The target is a KilA-N DNA-binding domain-containing protein from unclassified Candidatus Omnitrophota.

Target sequence: MLREDKVIEKIIMKDGKLAISAKDLAGLYKVDESTVVGVIEQKENDFPADFAIKDRDGYFLTESGVAIMLSFLNSDYIAQVNIMALRIFRRIRELFSEYDNGLSAKMIELERKIDGSKDMTSKH

Starting nanobody, numbered sequentially: DVQLQASGGGSVQAGGSLRLSCVASQNLSYLFQVGWYRQVPGSQRERVALIDVLRTKYAGSVEGRFTISRDNAKNSIYLQMNNLKPEDSAVYYCRASRFSSYWGQGTQVTVSS

A model of the two together, with the target as the first chain:
């Protein structure tokens, strides 16, 4: 069963953008990493260059890269993973929209909806 | 947990420059927000600069003079402080967060007139 905390823990920042590694996304999709990398690298796919980031650690899909992955890898399970991932990307952006105002009602609500996130309870 | 070590504070005359550094114990890619705060004794800690998933922001009093940056390859967060004024004197703290906040030890900046 797909769980939100398993998706949340894979999300990182790359080049100022929310992203997920091709390796971690493939793990969530239950496919080989080469399947995801193949989508990015196949010339016939015309995968937008700015929808993925490549560095010495491999490929990372931006939010936009995850969004279009269904055009290339289409199953009911992958669709469920993508819907969850895109909702989590949005919630993270919303959290930081409200952070400047301290403990806003929206931040508190978002923390309650991200089950299993232990990091959301700490204050300095 | 992420541990942060801030450094680069010191004493300078007004108009001078300092560069603060903050080294993180873990990969900065997992941190959604990084920033610098400062505190004068008897006052609340105030935000000076931040980088998050949306934007880079500065306190109005430092805009145009201070620049925050992050270098993921060095696991480091920087604050370049130019045209320093006596009112910039404070203990400066770096902060980073994923969902919880982690704070560095303070580094003192003293600007004499």
């Amino acid at each position: 069963m797909l769980r939100e905390d398993k998706v949340i823990e894979k999300i990182i920042m790359k080049d100022g953008k929310l992203a997920i590694s091709a390796k971690d996304l493939a793990g969530l999709y239950k496919v080989d990493e080469s399947t995801v990398v193949g989508v990015i690298e196949q010339k016939e796919n015309d995968f937008p260059a700015d929808f993925a980031i490549k560095d010495r650690d491999g490929y990372f899909l931006t939010e936009s890269g995850v969004a279009i992955m269904l055009s290339f890898l289409n199953s009911d399970y992958i669709a469920q993973v993508n819907i969850m991932a895109l909702r989590i990307f949005r919630r993270i952006r919303e959290l930081f929209s409200e952070y400047d105002n301290g403990l806003s009602a929206k931040m508190i609500e978002l923390e309650r909806k991200i089950d299993g996130s232990k990091d959301m309870t700490s204050k300095h | 947990d992420v541990q942060l070590q801030a450094s680069g504070g010191g004493s300078v005359q007004a108009g001078g420059s300092l560069r603060l550094s903050c080294v993180a114990s873990q990969n900065l890619s997992y941190l959604f927000q990084v920033g610098w705060y400062r505190q004068v004794p008897g006052s609340q800690r105030e935000r000076v600069a931040l980088i998050d998933v949306l934007r880079t922001k500065y306190a109005g009093s430092v805009e145009g003079r201070f620049t925050i940056s992050r270098d993921n390859a060095k696991n480091s967060i920087y604050l370049q402080m130019n045209n320093l004024k006596p009112e910039d004197s404070a203990v400066y703290y770096c902060r980073a967060s994923r969902f919880s906040s982690y704070w560095g030890q303070g580094t003192q900046v003293t600007v004499s007139s």

Every structure described here, and every gain or loss, is a computational estimate rather than a measurement.

## Mutant 1: CDR1 and CDR2

Q: The binder's Tyr30 rests on target Ile12, its Leu54 lies against target Arg93 and Ser97, and its Arg55 grazes that serine. What if we mutate tyrosine 30 to valine, leucine 54 to phenylalanine and arginine 55 to asparagine?

A: The combination is computed to be strongly unfavorable, so the starting design remains the incumbent, the best so far. No reliable binding pose emerges to show which mutation is responsible.

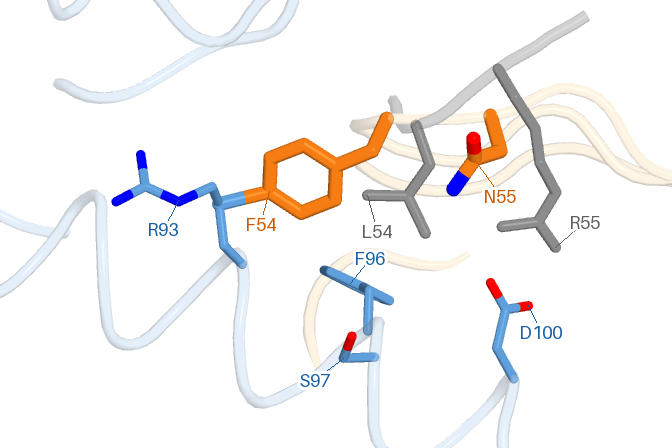
Leucine 54 to phenylalanine and arginine 55 to asparagine, with old side chains gray, new ones orange, and target Arg93, Phe96, Ser97 and Asp100 blue. Only one of the repeated predictions is pictured each time, with dashes for its possible hydrogen bonds; only those that persist from model to model count as bonds in the text.

## Mutant 2: Two aromatics

Q: Binder Tyr30 touches target Ile12, and binder Phe99 touches target Ile8 and Ile114. How do tyrosine 30 to leucine and phenylalanine 99 to tryptophan fare?

A: They are computed to be highly unfavorable, and the binder cannot be placed with confidence. Tryptophan may be too bulky here, though the loss of Tyr30 could also matter.

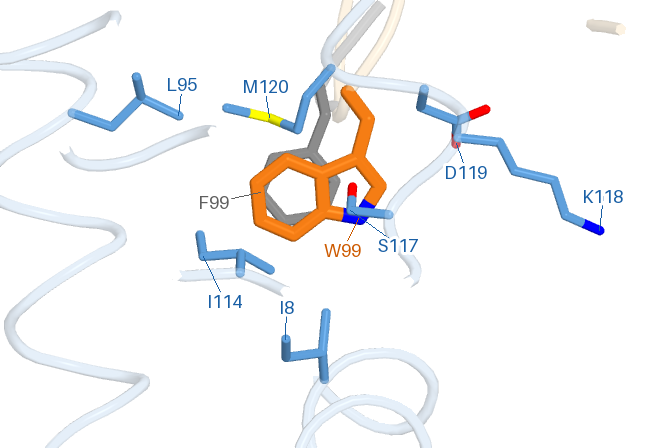
Phenylalanine 99 to tryptophan, overlaid on the incumbent's pose near target Ile8 and Ile114.

## Mutant 3: All three loops

Q: Binder Ser29 contacts target Ile12 and forms a backbone hydrogen bond with target Met13. Binder Leu50 brushes target Asp100, while binder Arg98 hydrogen-bonds to the target backbone at Ile8 and Ile11. What about serine 29 to alanine, leucine 50 to glutamine and arginine 98 to tyrosine?

A: The computed effect is very unfavorable, with no dependable pose. One possible cause is that tyrosine cannot reproduce arginine's several hydrogen-bond donors.

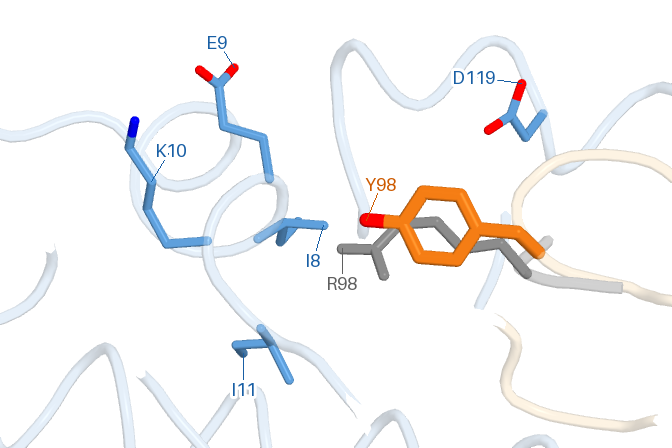
Arginine 98 to tyrosine, overlaid on the incumbent's pose beside target Ile8 through Ile11.

## Mutant 4: CDR1 and CDR3

Q: Binder Ser29 lies along target Ile12 and Met13, binder Arg95 leans on and hydrogen-bonds to target Tyr99, and binder Ser100 has no steady partner. What comes of serine 29 to valine, arginine 95 to asparagine and serine 100 to glycine?

A: This mutant is computed to be strongly unfavorable. Its pose is uncertain, but asparagine may fall short of target Tyr99, and glycine may loosen CDR3.

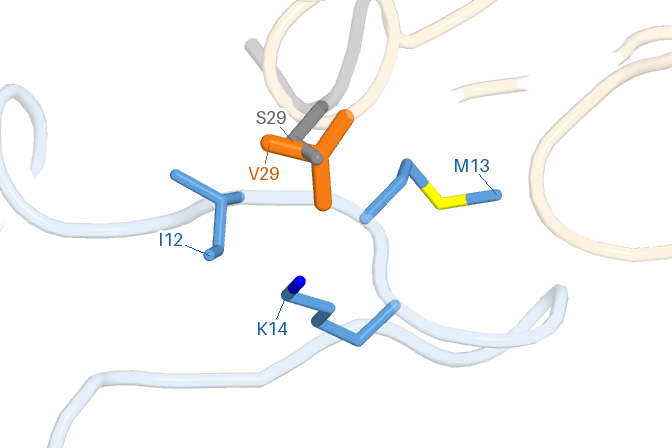
Serine 29 to valine, overlaid on the incumbent's pose near target Ile12, Met13 and Lys14.

## Mutant 5: Neighbors in CDR1

Q: Binder Leu31 skims target Met13, while binder Phe32 nestles among target Ile11, Ile12, Met13, Leu18, Ile92 and Phe96. What happens with leucine 31 to valine and phenylalanine 32 to isoleucine?

A: A large unfavorable shift is computed, and no convincing pose remains. Isoleucine is still hydrophobic, but it may not fill this pocket as the ring does.

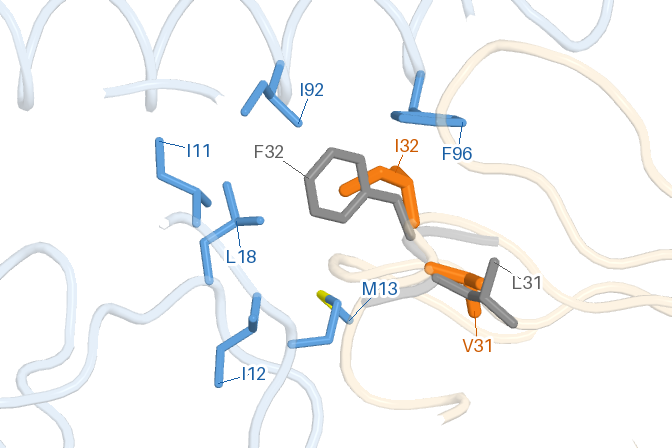
Leucine 31 to valine and phenylalanine 32 to isoleucine, overlaid on the incumbent's pose near target Met13, Leu18 and Phe96.

## Mutant 6: CDR2 and CDR3

Q: Binder Leu54 meets target Arg93 and Ser97, binder Arg55 just reaches that serine, and binder Phe99 meets target Ile8 and Ile114. How about leucine 54 to serine, arginine 55 to glutamine and phenylalanine 99 to leucine?

A: Together they are computed to be unfavorable. Reduced hydrophobic surface is a plausible reason, though there is no trustworthy pose to check.

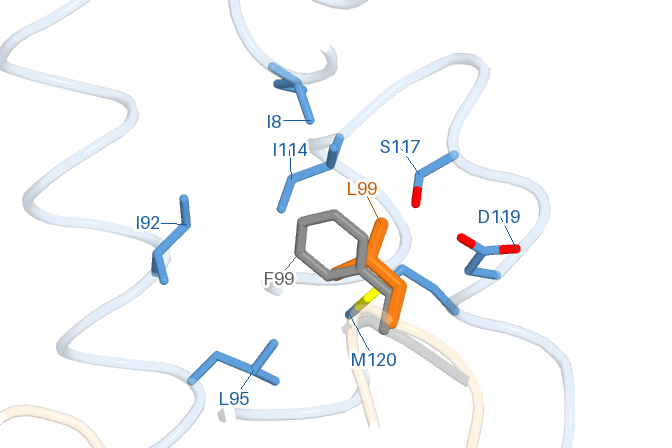
Phenylalanine 99 to leucine, overlaid on the incumbent's pose near target Ile8, Ile92 and Ile114.

## Mutant 7: Neighbors in CDR3

Q: Binder Phe99 sits against target Ile8 and Ile114, while binder Ser100 makes no lasting contact. What if phenylalanine 99 to leucine comes with serine 100 to asparagine?

A: The pair is computed to be very unfavorable, leaving the pose unresolved. Every mutant lacking Phe99 has lost ground, which suggests its ring matters, although none changes it alone.

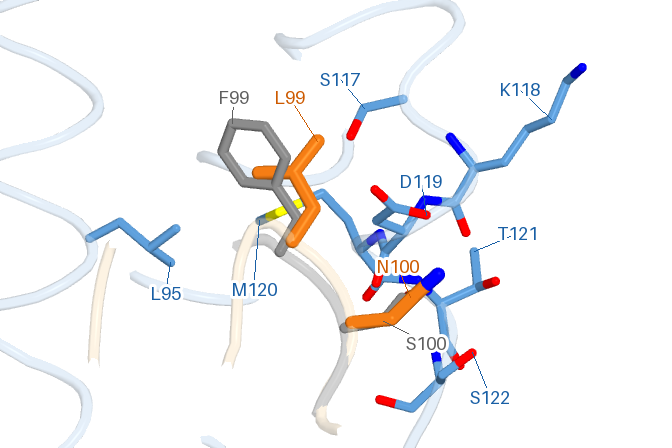
Phenylalanine 99 to leucine and serine 100 to asparagine, overlaid on the incumbent's pose near target Leu95 and Ser117 through Ser122.

## Mutant 8: Neighbors in CDR2

Q: Binder Val53 touches target Met13, Leu18, Arg93 and Phe96, and binder Leu54 touches target Arg93 and Ser97. What do valine 53 to isoleucine and leucine 54 to glutamate do?

A: They are computed to be strongly favorable, and this mutant becomes the incumbent. In a shifted pose, Ile53 lies against target Met13, Leu18 and Phe96. Glu54 forms a salt bridge with target Arg93, rests on target Lys17 and makes a backbone hydrogen bond with target Gly16.

Pairing opposite charges beside a larger hydrophobic residue probably outweighs the lost contacts, which include a salt bridge between binder Arg47 and target Asp100.

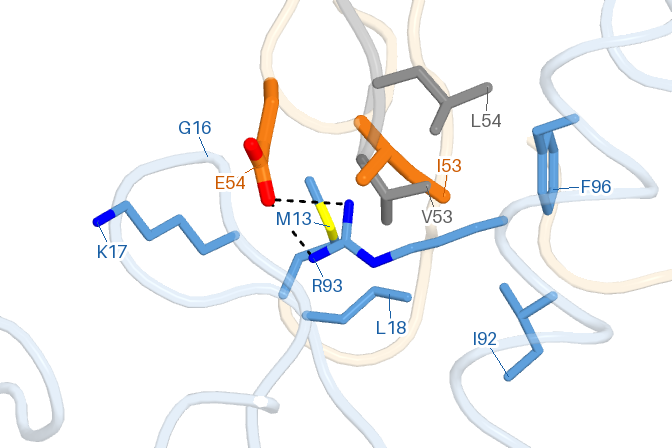
Valine 53 to isoleucine and leucine 54 to glutamate, with target Met13, Gly16, Lys17, Arg93 and Phe96.

## Mutant 9: Positions 29, 32 and 53

Q: Binder Ser29 bonds to the backbone of target Met13, while binder Phe32 and Ile53 share target Met13, Leu18 and Phe96. What follows from serine 29 to histidine, phenylalanine 32 to leucine and isoleucine 53 to threonine?

A: The result is computed to be highly unfavorable, without a credible pose. Smaller or more polar side chains may cover this hydrophobic patch poorly.

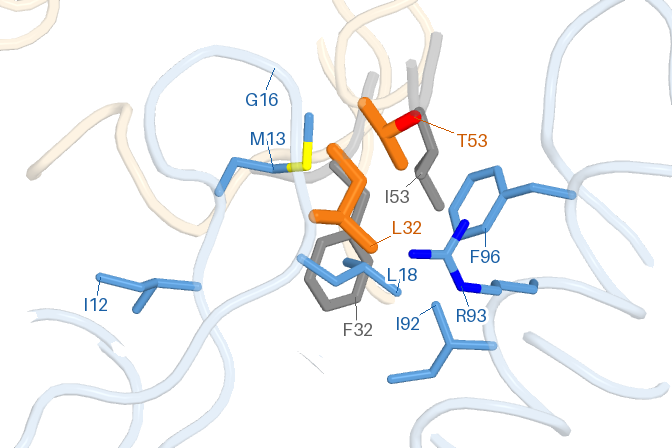
Phenylalanine 32 to leucine and isoleucine 53 to threonine, overlaid on the incumbent's pose near target Met13, Leu18 and Phe96.

## Mutant 10: Positions 29, 33 and 97

Q: Binder Ser29 pairs with the backbone of target Met13. Binder Gln33 rests on target Phe96, which binder Ser97 only grazes. How do serine 29 to phenylalanine, glutamine 33 to aspartate and serine 97 to isoleucine fare?

A: They are computed to be strongly unfavorable. No pose is reliable, but burying aspartate's charge beside an aromatic ring could be costly, as could the added bulk elsewhere.

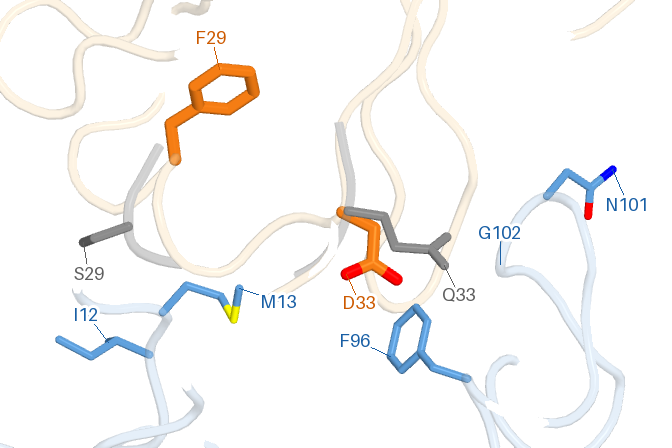
Glutamine 33 to aspartate and serine 29 to phenylalanine, overlaid on the incumbent's pose near target Ile12, Met13 and Phe96.

## Mutant 11: Two threonines

Q: Binder Asp52 lightly touches target Met13, Gly16 and Phe96, and binder Ser97 brushes the same ring. What about aspartate 52 to threonine and serine 97 to threonine?

A: This pair is computed to be favorable, and both mutations carry forward. Thr52 hydrogen-bonds to the backbone of target Phe96, Thr97 presses against that residue, and binder Ile53 now reaches target Ile92. Removing a charge and adding methyl groups probably suits these nonpolar surroundings.

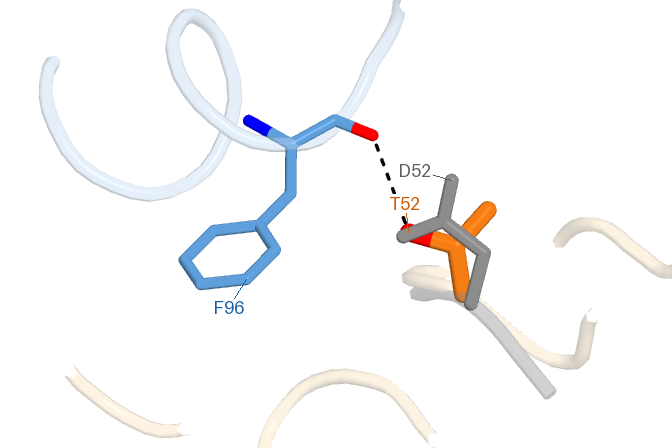
Aspartate 52 to threonine beside target Phe96.

## Mutant 12: Positions 29 and 32

Q: Binder Ser29 lies along target Ile12 and Met13, and binder Phe32 occupies the hydrophobic pocket. What happens with serine 29 to leucine and phenylalanine 32 to tyrosine?

A: The computed outcome is very unfavorable. Leu29 keeps serine's contacts. Tyr32 gains a hydrogen bond to the backbone of target Ile11 but stops packing against that residue and target Met13. The pocket may accommodate a hydroxyl poorly, although Leu29 could share the blame.

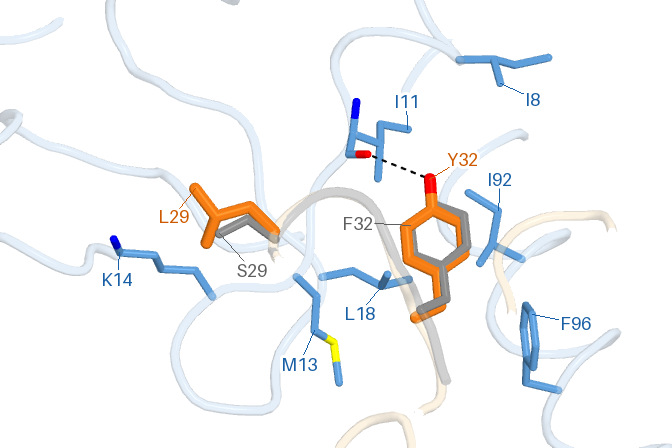
Phenylalanine 32 to tyrosine and serine 29 to leucine, with target Ile11, Met13, Leu18 and Phe96.

## Mutant 13: Across CDR1

Q: Binder Ser29 and Tyr30 both touch target Ile12, with Ser29 also bonding to target Met13, and binder Gln33 meets target Phe96. What comes of serine 29 to glutamate, tyrosine 30 to arginine and glutamine 33 to serine?

A: The mutant is computed to be favorable and takes over as incumbent. Glu29 keeps the old contacts and adds a salt bridge to target Lys14, despite the nearby negative charge of target Asp55. Arg30 hydrogen-bonds to the backbone of target Glu9, and Ser33 still touches target Phe96. The new polar contacts plausibly explain the gain.

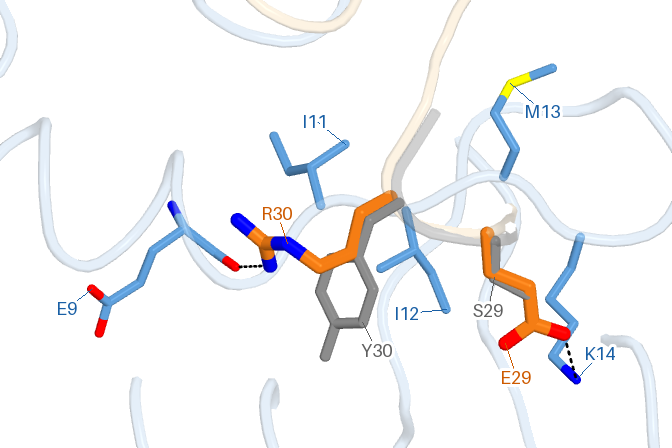
Serine 29 to glutamate and tyrosine 30 to arginine, with target Glu9, Ile12, Met13 and Lys14.

## Mutant 14: Moving a ring

Q: Binder Phe32 and Ile53 both contact target Met13, Leu18, Ile92 and Phe96. What do phenylalanine 32 to asparagine and isoleucine 53 to phenylalanine do?

A: The exchange is computed to be strongly unfavorable, and the binder's placement becomes uncertain. Asparagine is probably too small and polar for the pocket, and a ring at position 53 does not appear to compensate.

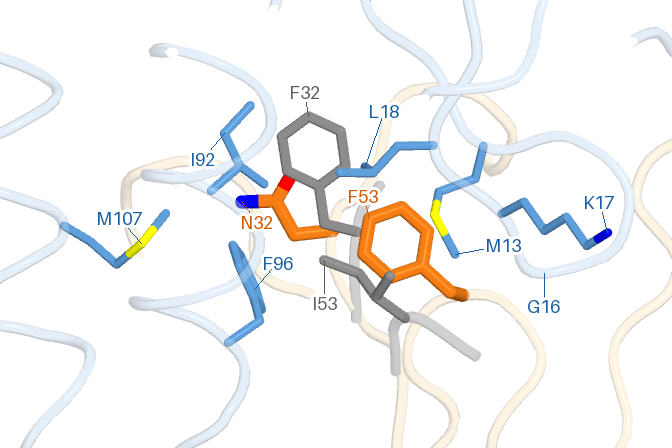
Phenylalanine 32 to asparagine and isoleucine 53 to phenylalanine, overlaid on the incumbent's pose near target Met13, Leu18, Ile92 and Phe96.

## Mutant 15: Moving a charge

Q: Binder Ser33 touches target Phe96, while binder Glu54 engages target Gly16, Lys17 and Arg93. How about serine 33 to glutamate and glutamate 54 to phenylalanine?

A: A large unfavorable effect is computed. The pose shifts, placing Glu33 against target Phe96 and Tyr99, and Phe54 against target Arg93, Phe96, Ser97 and Asp100. This packing apparently cannot replace Glu54's salt bridge and backbone bond. Binder Phe99 also loses contact with target Leu110.

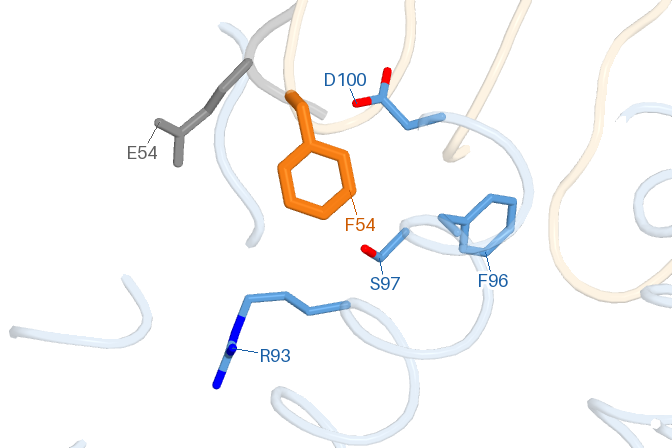
Glutamate 54 to phenylalanine, with the incumbent overlaid on the new pose near target Arg93, Phe96, Ser97 and Asp100.

## Mutant 16: Positions 30 and 52

Q: Binder Arg30 bonds to the backbone of target Glu9, and binder Thr52 now only skims target Met13, Gly16 and Phe96. What follows from arginine 30 to lysine and threonine 52 to valine?

A: These mutations are computed to be unfavorable. Lys30 rests on target Ile12 without arginine's hydrogen bond, and Val52 meets target Phe96. Binder Ile53 loses target Ile92 and Arg93, and binder Glu54 loses its bond to target Gly16. Even conservative swaps seem able to unsettle their neighbors.

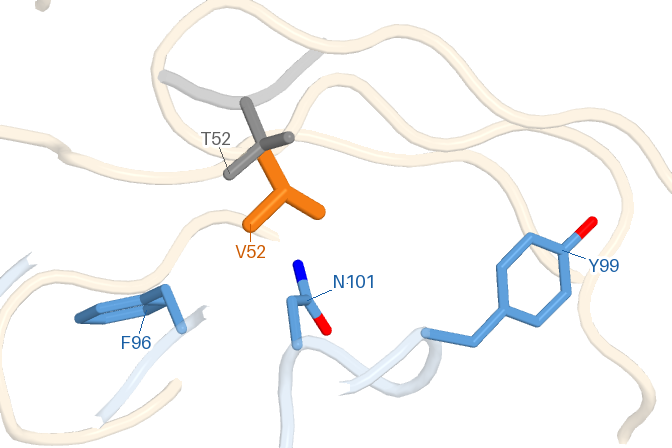
Threonine 52 to valine, with target Phe96, Tyr99 and Asn101.

## Mutant 17: Positions 33 and 52

Q: Binder Ser33 sits against target Phe96, and binder Thr52 grazes target Met13, Gly16 and Phe96. What happens with serine 33 to asparagine and threonine 52 to serine?

A: The pair is computed to be unfavorable. Both positions keep their contacts, so those do not explain it. As the pose shifts, binder Asn72 gains a bond to the backbone of target Met13, while binder Glu29 stops packing against target Lys14 and moves away from target Asp55.

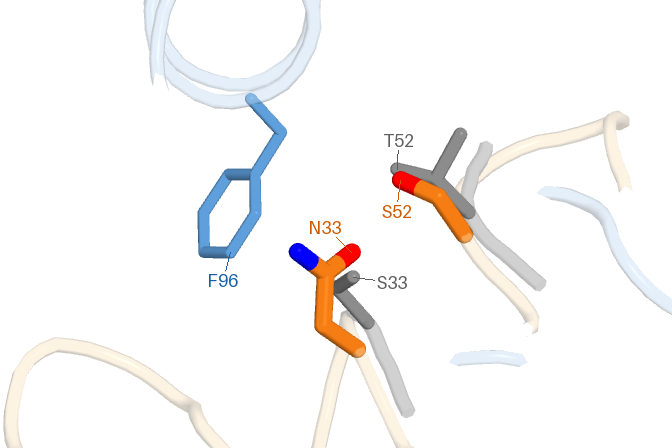
Serine 33 to asparagine and threonine 52 to serine beside target Phe96.

## What this target wants

The best design is mutant 13, which is predicted to be far more favorable than the start. It carries Glu29, Arg30, Ser33, Thr52, Ile53, Glu54 and Thr97.

Final sequence: DVQLQASGGGSVQAGGSLRLSCVASQNLERLFSVGWYRQVPGSQRERVALITIERTKYAGSVEGRFTISRDNAKNSIYLQMNNLKPEDSAVYYCRATRFSSYWGQGTQVTVSS

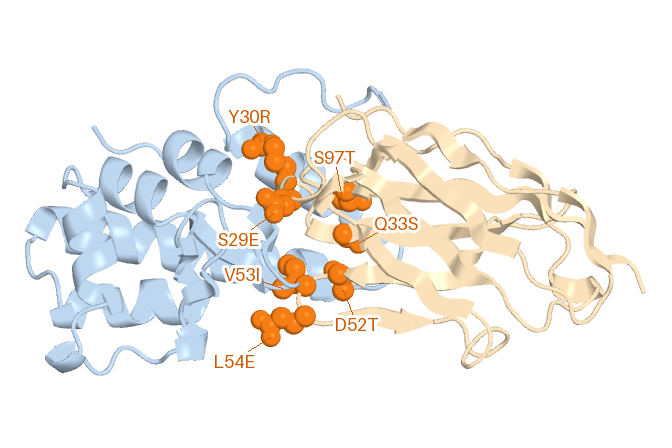
The final complex, with the target pale blue, the binder pale orange and side chains that differ from the start as orange spheres.

The predictions favor a closely fitted hydrophobic center. Binder Phe32 and Ile53 cover target Met13, Leu18, Ile92 and Phe96, with small, uncharged residues at binder positions 33, 52 and 97 around that last ring. Binder Phe99 covers a second patch that includes target Ile8, Met107, Leu110 and Ile114.

Around this center, they favor glutamates at binder positions 29 and 54, facing target Lys14 and Arg93, and arginines at 30 and 98, bonding to the target backbone at Ile8, Glu9 and Ile11.

They disfavor mutants that replace binder Phe32, Arg98 or Phe99, put an acid at position 33, or put phenylalanine at 53 or 54. Because every mutant combines mutations, each of these single-position preferences remains an inference.